The starting design was a nanobody (VHH) directed at a cupin type-2 domain-containing protein from Bacteria candidate phyla.

Target sequence: MYAKKFEDTKFEEQFGNEYNILLPKEMTESLQLALVKVKRGSLTPKHTHEDEEQAYIILKGSGIVRLNDEEEKVGEGMIVYIPRETEHEIKNTGEDELTYIYVANWPSAQ

Starting nanobody: QVQLVESGGGLVQAGGSLRLSCAASGLTFSDYIMGWFRQAPGKEREFVAAIDDDGDTGYADSVKGRFTISRDNSKNTQYLQMNSLKPEDTAVYYCAALRPRSSGILFKFEYWGQGTQVTVSS

Here is the predicted structure of the unmutated complex.
Amino acid sequence: MYAKKFEDTKFEEQFGNEYNILLPKEMTESLQLALVKVKRGSLTPKHTHEDEEQAYIILKGSGIVRLNDEEEKVGEGMIVYIPRETEHEIKNTGEDELTYIYVANWPSAQ
Amino acid sequence: QVQLVESGGGLVQAGGSLRLSCAASGLTFSDYIMGWFRQAPGKEREFVAAIDDDGDTGYADSVKGRFTISRDNSKNTQYLQMNSLKPEDTAVYYCAALRPRSSGILFKFEYWGQGTQVTVSS
Repeated sequence: MYAKKFEDTKFEEQFGNEYNILLPKEMTESLQLALVKVKRGSLTPKHTHEDEEQAYIILKGSGIVRLNDEEEKVGEGMIVYIPRETEHEIKNTGEDELTYIYVANWPSAQ
Repeated sequence: QVQLVESGGGLVQAGGSLRLSCAASGLTFSDYIMGWFRQAPGKEREFVAAIDDDGDTGYADSVKGRFTISRDNSKNTQYLQMNSLKPEDTAVYYCAALRPRSSGILFKFEYWGQGTQVTVSS
């Protein structure tokens, strides 16, 4: 059985943002989960995933999500669905840290 | 084959300035997020700055306000303007590039330069 507190998961840092890999994909058939903390003013690269669909679950703070050419303000309690082959980004536009759960599903794990 | 070649390193006194350049070949520069990393002796390589294809930038807290990253896609070149240099900025500085396509939440920089030495003396 895999059951862990957030703080007991693998910590990573990229572009000054913090990631806890809640459910690493090598442990699953096709899932990944992470807790992401985006600092105010940090870089959150615009990108596309090859063979993933995703969801963000906003836990704290506020920001803007862009999917291709569409933008939406997001905040606590909102869910964002990101289809496969969709260029996307999320930016912290609030005064405080933006925290969300990243969920991804893909048909193959390597 | 992709090549990233850094230049502009050298010896400078504390409080001085240097401008690093990174010229890229074998890739379409506008498709990549470009970055700078540094590694001091006995330390792990650390993030310094990055700039995406839209010109949005990010900096490590230790350099924010002193360093400025920029890019010129027509020249396949990125730059790091380093002002108010401190002895703790002494390191080998590496240019890096990543394509903004990934399998998962984390990014991996695919291409790395050979590095350029920056030495800041007091």

Residues are numbered sequentially along each chain, not by an antibody scheme. All structures and effects on binding came from computation, not experiment.

CDR3 supplied much of the interface. Its Pro100 to Gly104 stretch hydrogen-bonded to target Thr48, His49 and Glu52, largely through the backbone, while its Ile105 and Leu106 lay against a mostly nonpolar surface around target Tyr19. Binder Phe47, Ala50, Phe107 and Phe109 gathered around target Phe15, and Asp54 of CDR2 formed a salt bridge with target Lys46. Each mutant was built on, and compared with, the best design so far, called the template.

## Mutant 1: F107M

F107M, in CDR3, was predicted to strengthen binding. The phenylalanine had rested against target Phe15, Pro45 and His47. Methionine kept only the His47 packing, along with the backbone hydrogen bond to target Gln14. A flexible side chain may have fitted more easily than a rigid ring, but the contacts alone did not explain the gain. This mutant became the template.

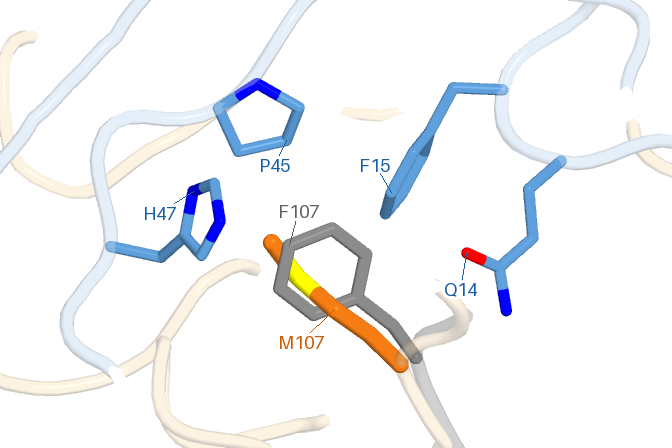
F107M is shown with the old side chain in gray, the new one in orange, and target Gln14, Phe15, Pro45 and His47 in blue. In every panel, a dashed line is a polar contact in that particular model; the text follows the consensus of the predictions, so the two can differ.

## Mutant 2: D53E

D53E, in CDR2, was predicted to be harmless but no help. Aspartate had only grazed target Lys46, whereas the longer glutamate lay against it. Binder Asp54 had paired with that lysine from the start, so another acid perhaps had little to add. The mutation was not kept.

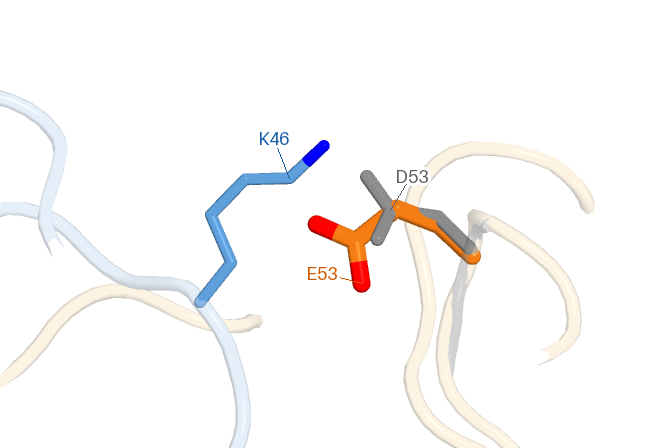
D53E is shown beside target Lys46.

## Mutant 3: S102Y

With S102Y in CDR3, the nanobody was predicted to bind worse. Tyrosine preserved the backbone bonds to target Thr48 and His49, packed against His47 and His49, and hydrogen-bonded to His47. However, the serine hydroxyl's bond to His49 disappeared, as did binder Gly104's bond to His49 and binder Met107's packing on His47. Although binder Ser103 gained hydrogen bonds, the ring seemed to cost its neighbors more than it contributed. Serine stayed.

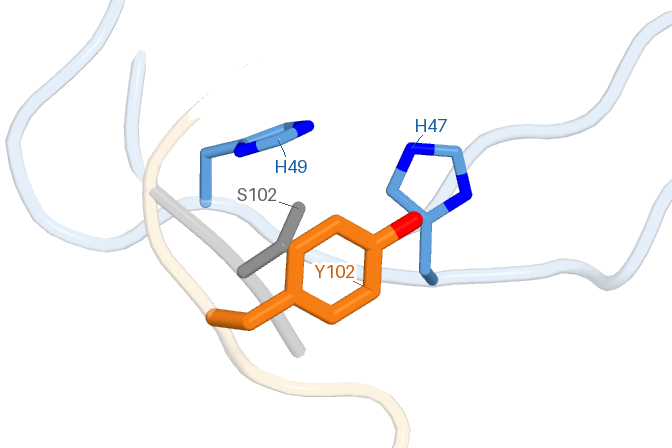
S102Y is shown with target His47 and His49.

## Mutant 4: I33K, I51F and R101E

Together, I33K, I51F and R101E made the nanobody far less likely to bind, by the model. In the template, Ile33 of CDR1 covered target Phe15 and Pro45, Ile51 of CDR2 brushed Leu43, and Arg101 of CDR3 formed a salt bridge with Glu50. The mutant could not be placed reliably. A charge on a nonpolar patch, or an acid facing Glu50, could have been responsible, but the effects were inseparable. All three were dropped.

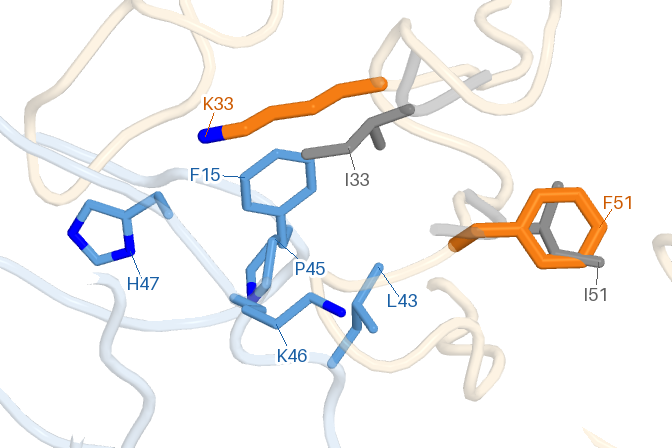
I33K and I51F are laid onto the earlier design's pose, near target Phe15, Leu43, Pro45, Lys46 and His47.

## Mutant 5: A50S, L98F and L106F

The combination of A50S, L98F and L106F was predicted to be very damaging. Ala50 of CDR2 had sat against target Phe15, Leu98 of CDR3 had just reached it, and Leu106 had contacted target Glu12, Gln14 and Tyr19. No trustworthy complex emerged, so added polarity beside Phe15 and crowding by the new rings remained only possible causes. The template was unchanged.

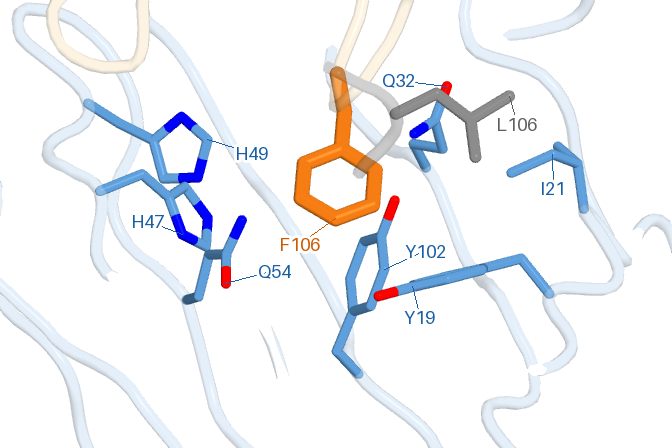
L106F is shown among target Tyr19, Ile21, Gln32, His47, His49, Gln54 and Tyr102.

## Mutant 6: I33E

I33E alone was predicted to weaken binding greatly. Isoleucine had given CDR1 a nonpolar contact with target Phe15 and Pro45, and with glutamate the binding mode became uncertain. Burying a carboxylate there probably meant shedding water without gaining a polar partner. Isoleucine was retained.

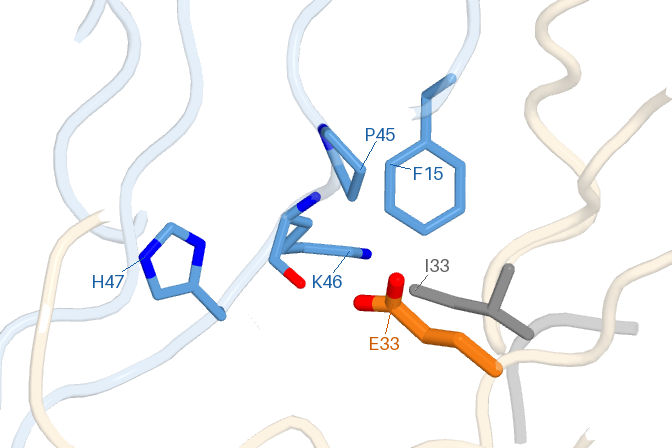
I33E is shown near target Phe15, Pro45, Lys46 and His47.

## Mutant 7: G58A, L98E and G104Y

The mutant carrying G58A, L98E and G104Y was predicted to bind far worse. Binder Gly58 and Leu98 had lightly touched target Leu43 and Phe15, respectively, while the Gly104 backbone bonded to target His49 and Glu52. No dependable pose was found. Tyrosine may have distorted the loop, or glutamate may have suited Phe15 poorly. None of the mutations went forward.

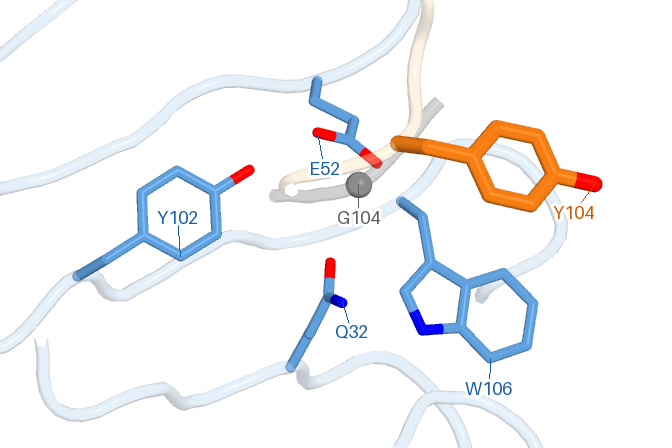
G104Y is shown with target Gln32, Glu52, Tyr102 and Trp106.

## Mutant 8: I33D, D53E and G104S

I33D, D53E and G104S were jointly predicted to be very harmful, and the new contacts could not be established. D53E had been tolerated alone, which cast suspicion on the other two. One put an acid where binder Ile33 had met target Phe15 and Pro45, and the other added a side chain to the glycine that bonded to target His49 and Glu52. The set was discarded.

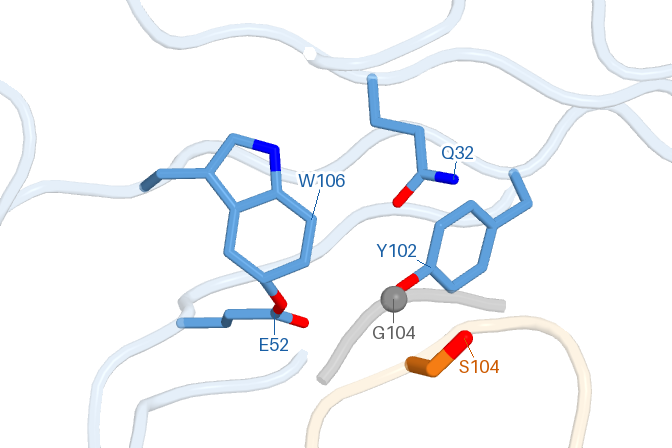
G104S is shown with target Gln32, Glu52, Tyr102 and Trp106.

## Mutant 9: S102T

S102T was predicted to be tolerated, with no clear gain. Threonine lost serine's side-chain bond to target His49, but kept the backbone bonds to Thr48 and His49 and added one to Glu50. Binder Ser103 also reached target Lys25. These changes apparently balanced, suggesting that a small residue fitted here better than tyrosine. The template kept serine.

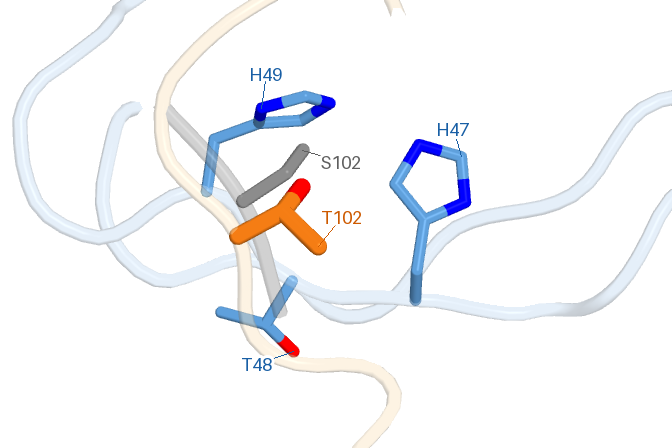
S102T is shown beside target His47, Thr48 and His49.

## Mutant 10: G58W

G58W, in CDR2, was predicted to be advantageous. Where glycine had scarcely met target Leu43, tryptophan spread across Phe15, Leu43 and Pro45 and hydrogen-bonded to the Leu43 backbone. Binder Arg101 and Ser103 also gained hydrogen bonds. Covering this nonpolar patch seemed to outweigh the loss of binder Asp52's contact with Leu43 and Asp56's salt bridge with target Lys91. Trp58 joined Met107 in the template.

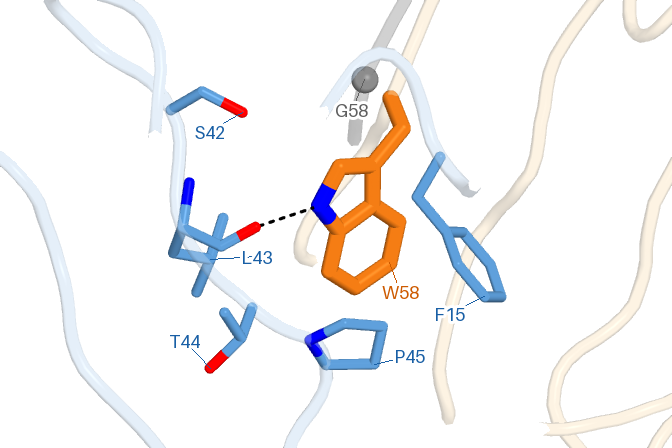
G58W is shown with target Phe15, Ser42, Leu43, Thr44 and Pro45.

## Mutant 11: T57F, L106I and F109Y

With T57F, L106I and F109Y, the nanobody was predicted to bind better. Position 57 in CDR2 made no lasting target contact before or after. In CDR3, Ile106 kept target Glu12 and Tyr19 and exchanged Gln14 for the nonpolar Ile21, while Tyr109 largely withdrew from Phe15. Elsewhere, binder Phe47 reached target Gly16, and the Ile105 backbone bonded to Gln14. The interface may have settled more snugly, but no single mutation could be credited. All three entered the template.

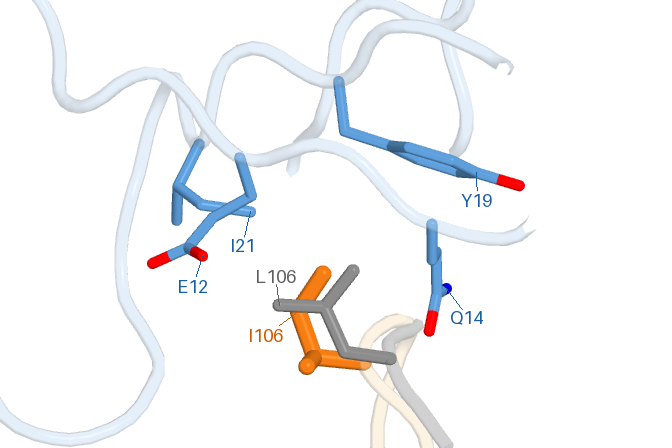
L106I is shown among target Glu12, Gln14, Tyr19 and Ile21.

## Mutant 12: W58G

The reversion W58G was predicted to weaken binding sharply. Tryptophan's packing and hydrogen bond gave way to glancing contact with target Phe15, Ser42 and Leu43. Binder Asp52 and Asp56 recovered their earlier contacts, and Phe57 made a backbone bond to Leu43, yet these evidently could not replace the indole. Trp58 stayed.

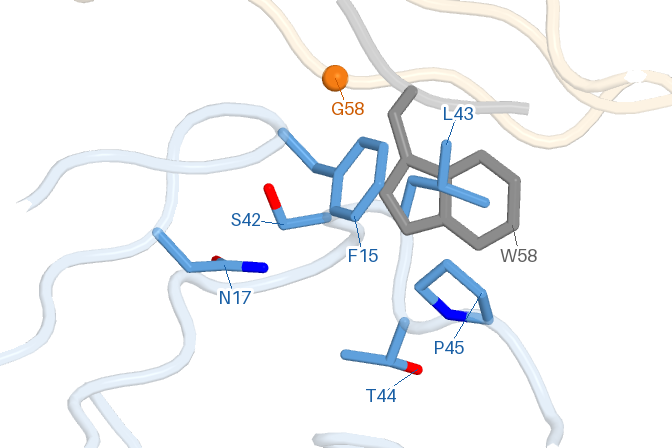
W58G is shown with target Phe15, Asn17 and Ser42 through Pro45.

## Mutant 13: R101K, S102R and I105L

The CDR3 mutations R101K, S102R and I105L were predicted to be harmful as a group. Binder Arg101 and Ser102 had hydrogen-bonded along target Thr48 to Glu50, with the arginine also pairing with Glu85, but their replacements only skimmed that stretch. Leu105 still lay against target Tyr19, Gln32 and Tyr102, though without isoleucine's Ala34 contact or backbone bonds. Every mutated position lost contacts, so the blame could not be apportioned. The template stood.

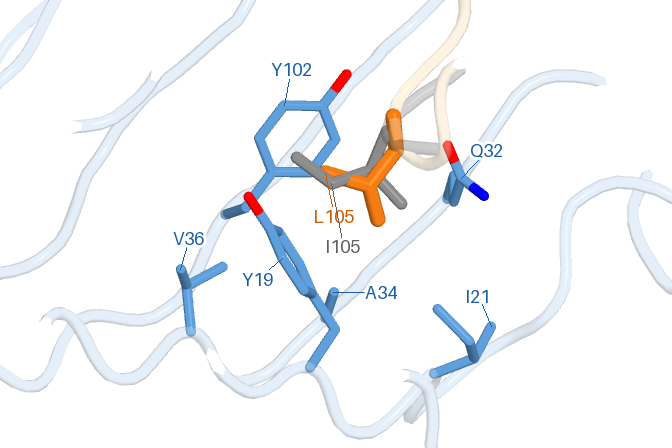
I105L is shown among target Tyr19, Ile21, Gln32, Ala34, Val36 and Tyr102.

## Mutant 14: Y109W

Y109W left the nanobody about as likely to bind, by the model. The larger ring restored the packing on target Phe15 that tyrosine lacked, while binder Phe47 lost touch with target Gly16. With Phe15 already well surrounded, further contact may have been worth little. Tyrosine was retained.

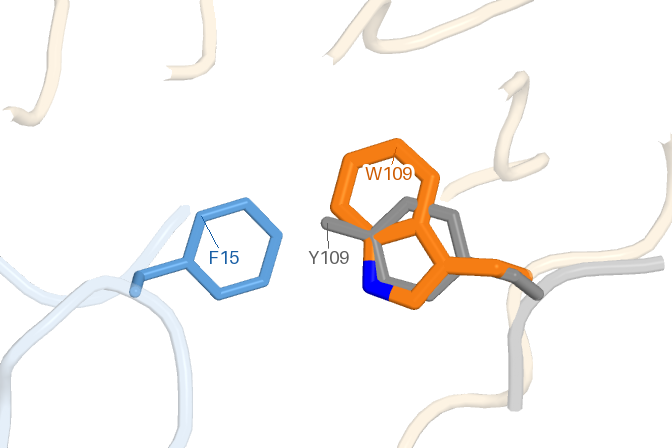
Y109W is shown beside target Phe15.

## Mutant 15: W58F

W58F was predicted to be severely damaging, and no reliable bound arrangement remained. Tryptophan had spanned target Phe15, Leu43 and Pro45. Phenylalanine is smaller and has no ring NH to offer the Leu43 backbone, so aromatic character alone appeared insufficient. The mutation was rejected.

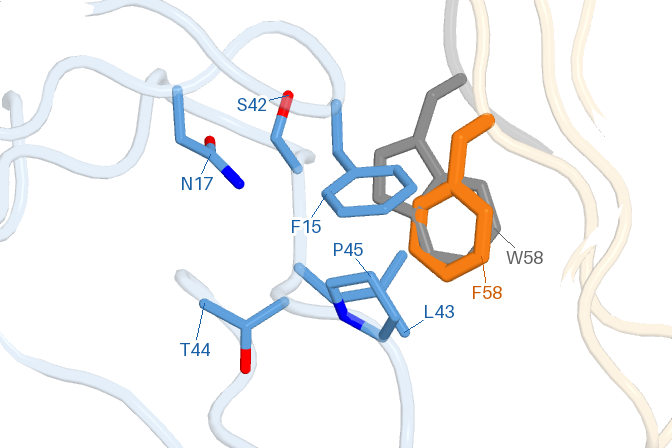
W58F is shown with target Phe15, Asn17 and Ser42 through Pro45.

## Mutant 16: L98N, I106L and M107P

Combining L98N, I106L and M107P in CDR3 made binding far less likely, by the model, and left the pose unresolved. Leucine at 106 had been accommodated in earlier templates, so the other mutations were likelier causes. Asparagine replaced a nonpolar partner of target Phe15, while proline constrained the backbone where binder Met107 had bonded to target Gln14. None was kept.

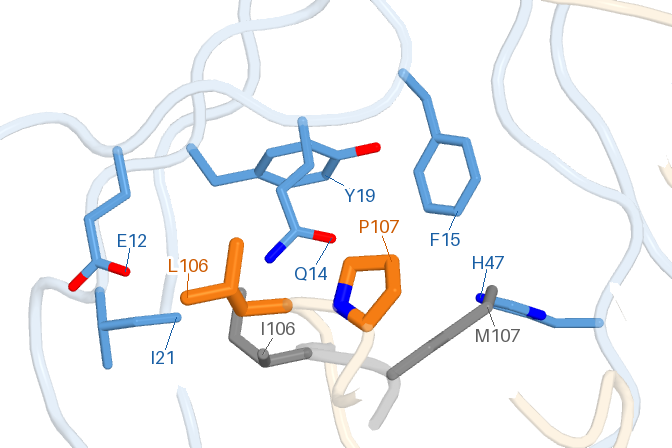
I106L and M107P are shown with target Glu12, Gln14, Phe15, Tyr19, Ile21 and His47.

## Mutant 17: M107Q

The M107Q mutant was predicted to bind much worse. Glutamine held the backbone bond to target Gln14 but lost methionine's packing on His47, and binder Phe47, Ser102 and Ile105 also gave up contacts. Since the two side chains are similar in length, the polar amide was the likely problem. Methionine stayed.

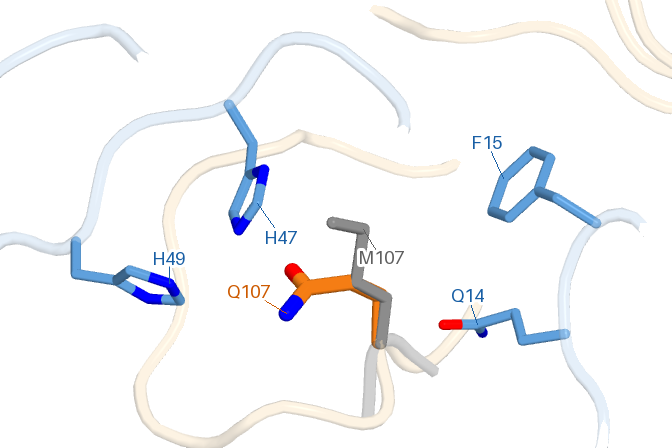
M107Q is shown near target Gln14, Phe15, His47 and His49.

## The final design

Mutant 11 was the best overall. It carried T57F, G58W, L106I, F107M and F109Y, and was predicted to bind far better than the starting design, with a confidently modelled interface.

Final nanobody: QVQLVESGGGLVQAGGSLRLSCAASGLTFSDYIMGWFRQAPGKEREFVAAIDDDGDFWYADSVKGRFTISRDNSKNTQYLQMNSLKPEDTAVYYCAALRPRSSGIIMKYEYWGQGTQVTVSS

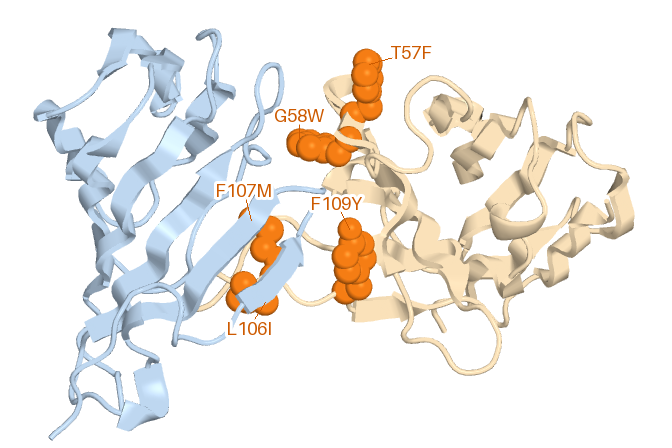
The whole final complex is shown with the target in pale blue, the binder in pale orange, and side chains that differ from the start as orange spheres.

## What this target wants from a binder

The predictions favored nonpolar cover over target Phe15, Leu43 and Pro45, particularly from binder Trp58 and Ile33. At binder position 107, against target His47, they favored a flexible, nonpolar methionine over phenylalanine. They also favored a small serine or threonine at 102, within the CDR3 stretch that hydrogen-bonded along target Thr48 to Glu52. Binder Leu98, Arg101, Gly104, Ile105 and Ile106 contributed contacts too, but were only changed in groups, so their individual requirements were less certain. Position 53 accepted either acid, and 109 either tyrosine or tryptophan.

On the binder, the predictions argued against glycine or phenylalanine at 58, an acid at 33, a bulky ring at 102 and a polar amide at 107.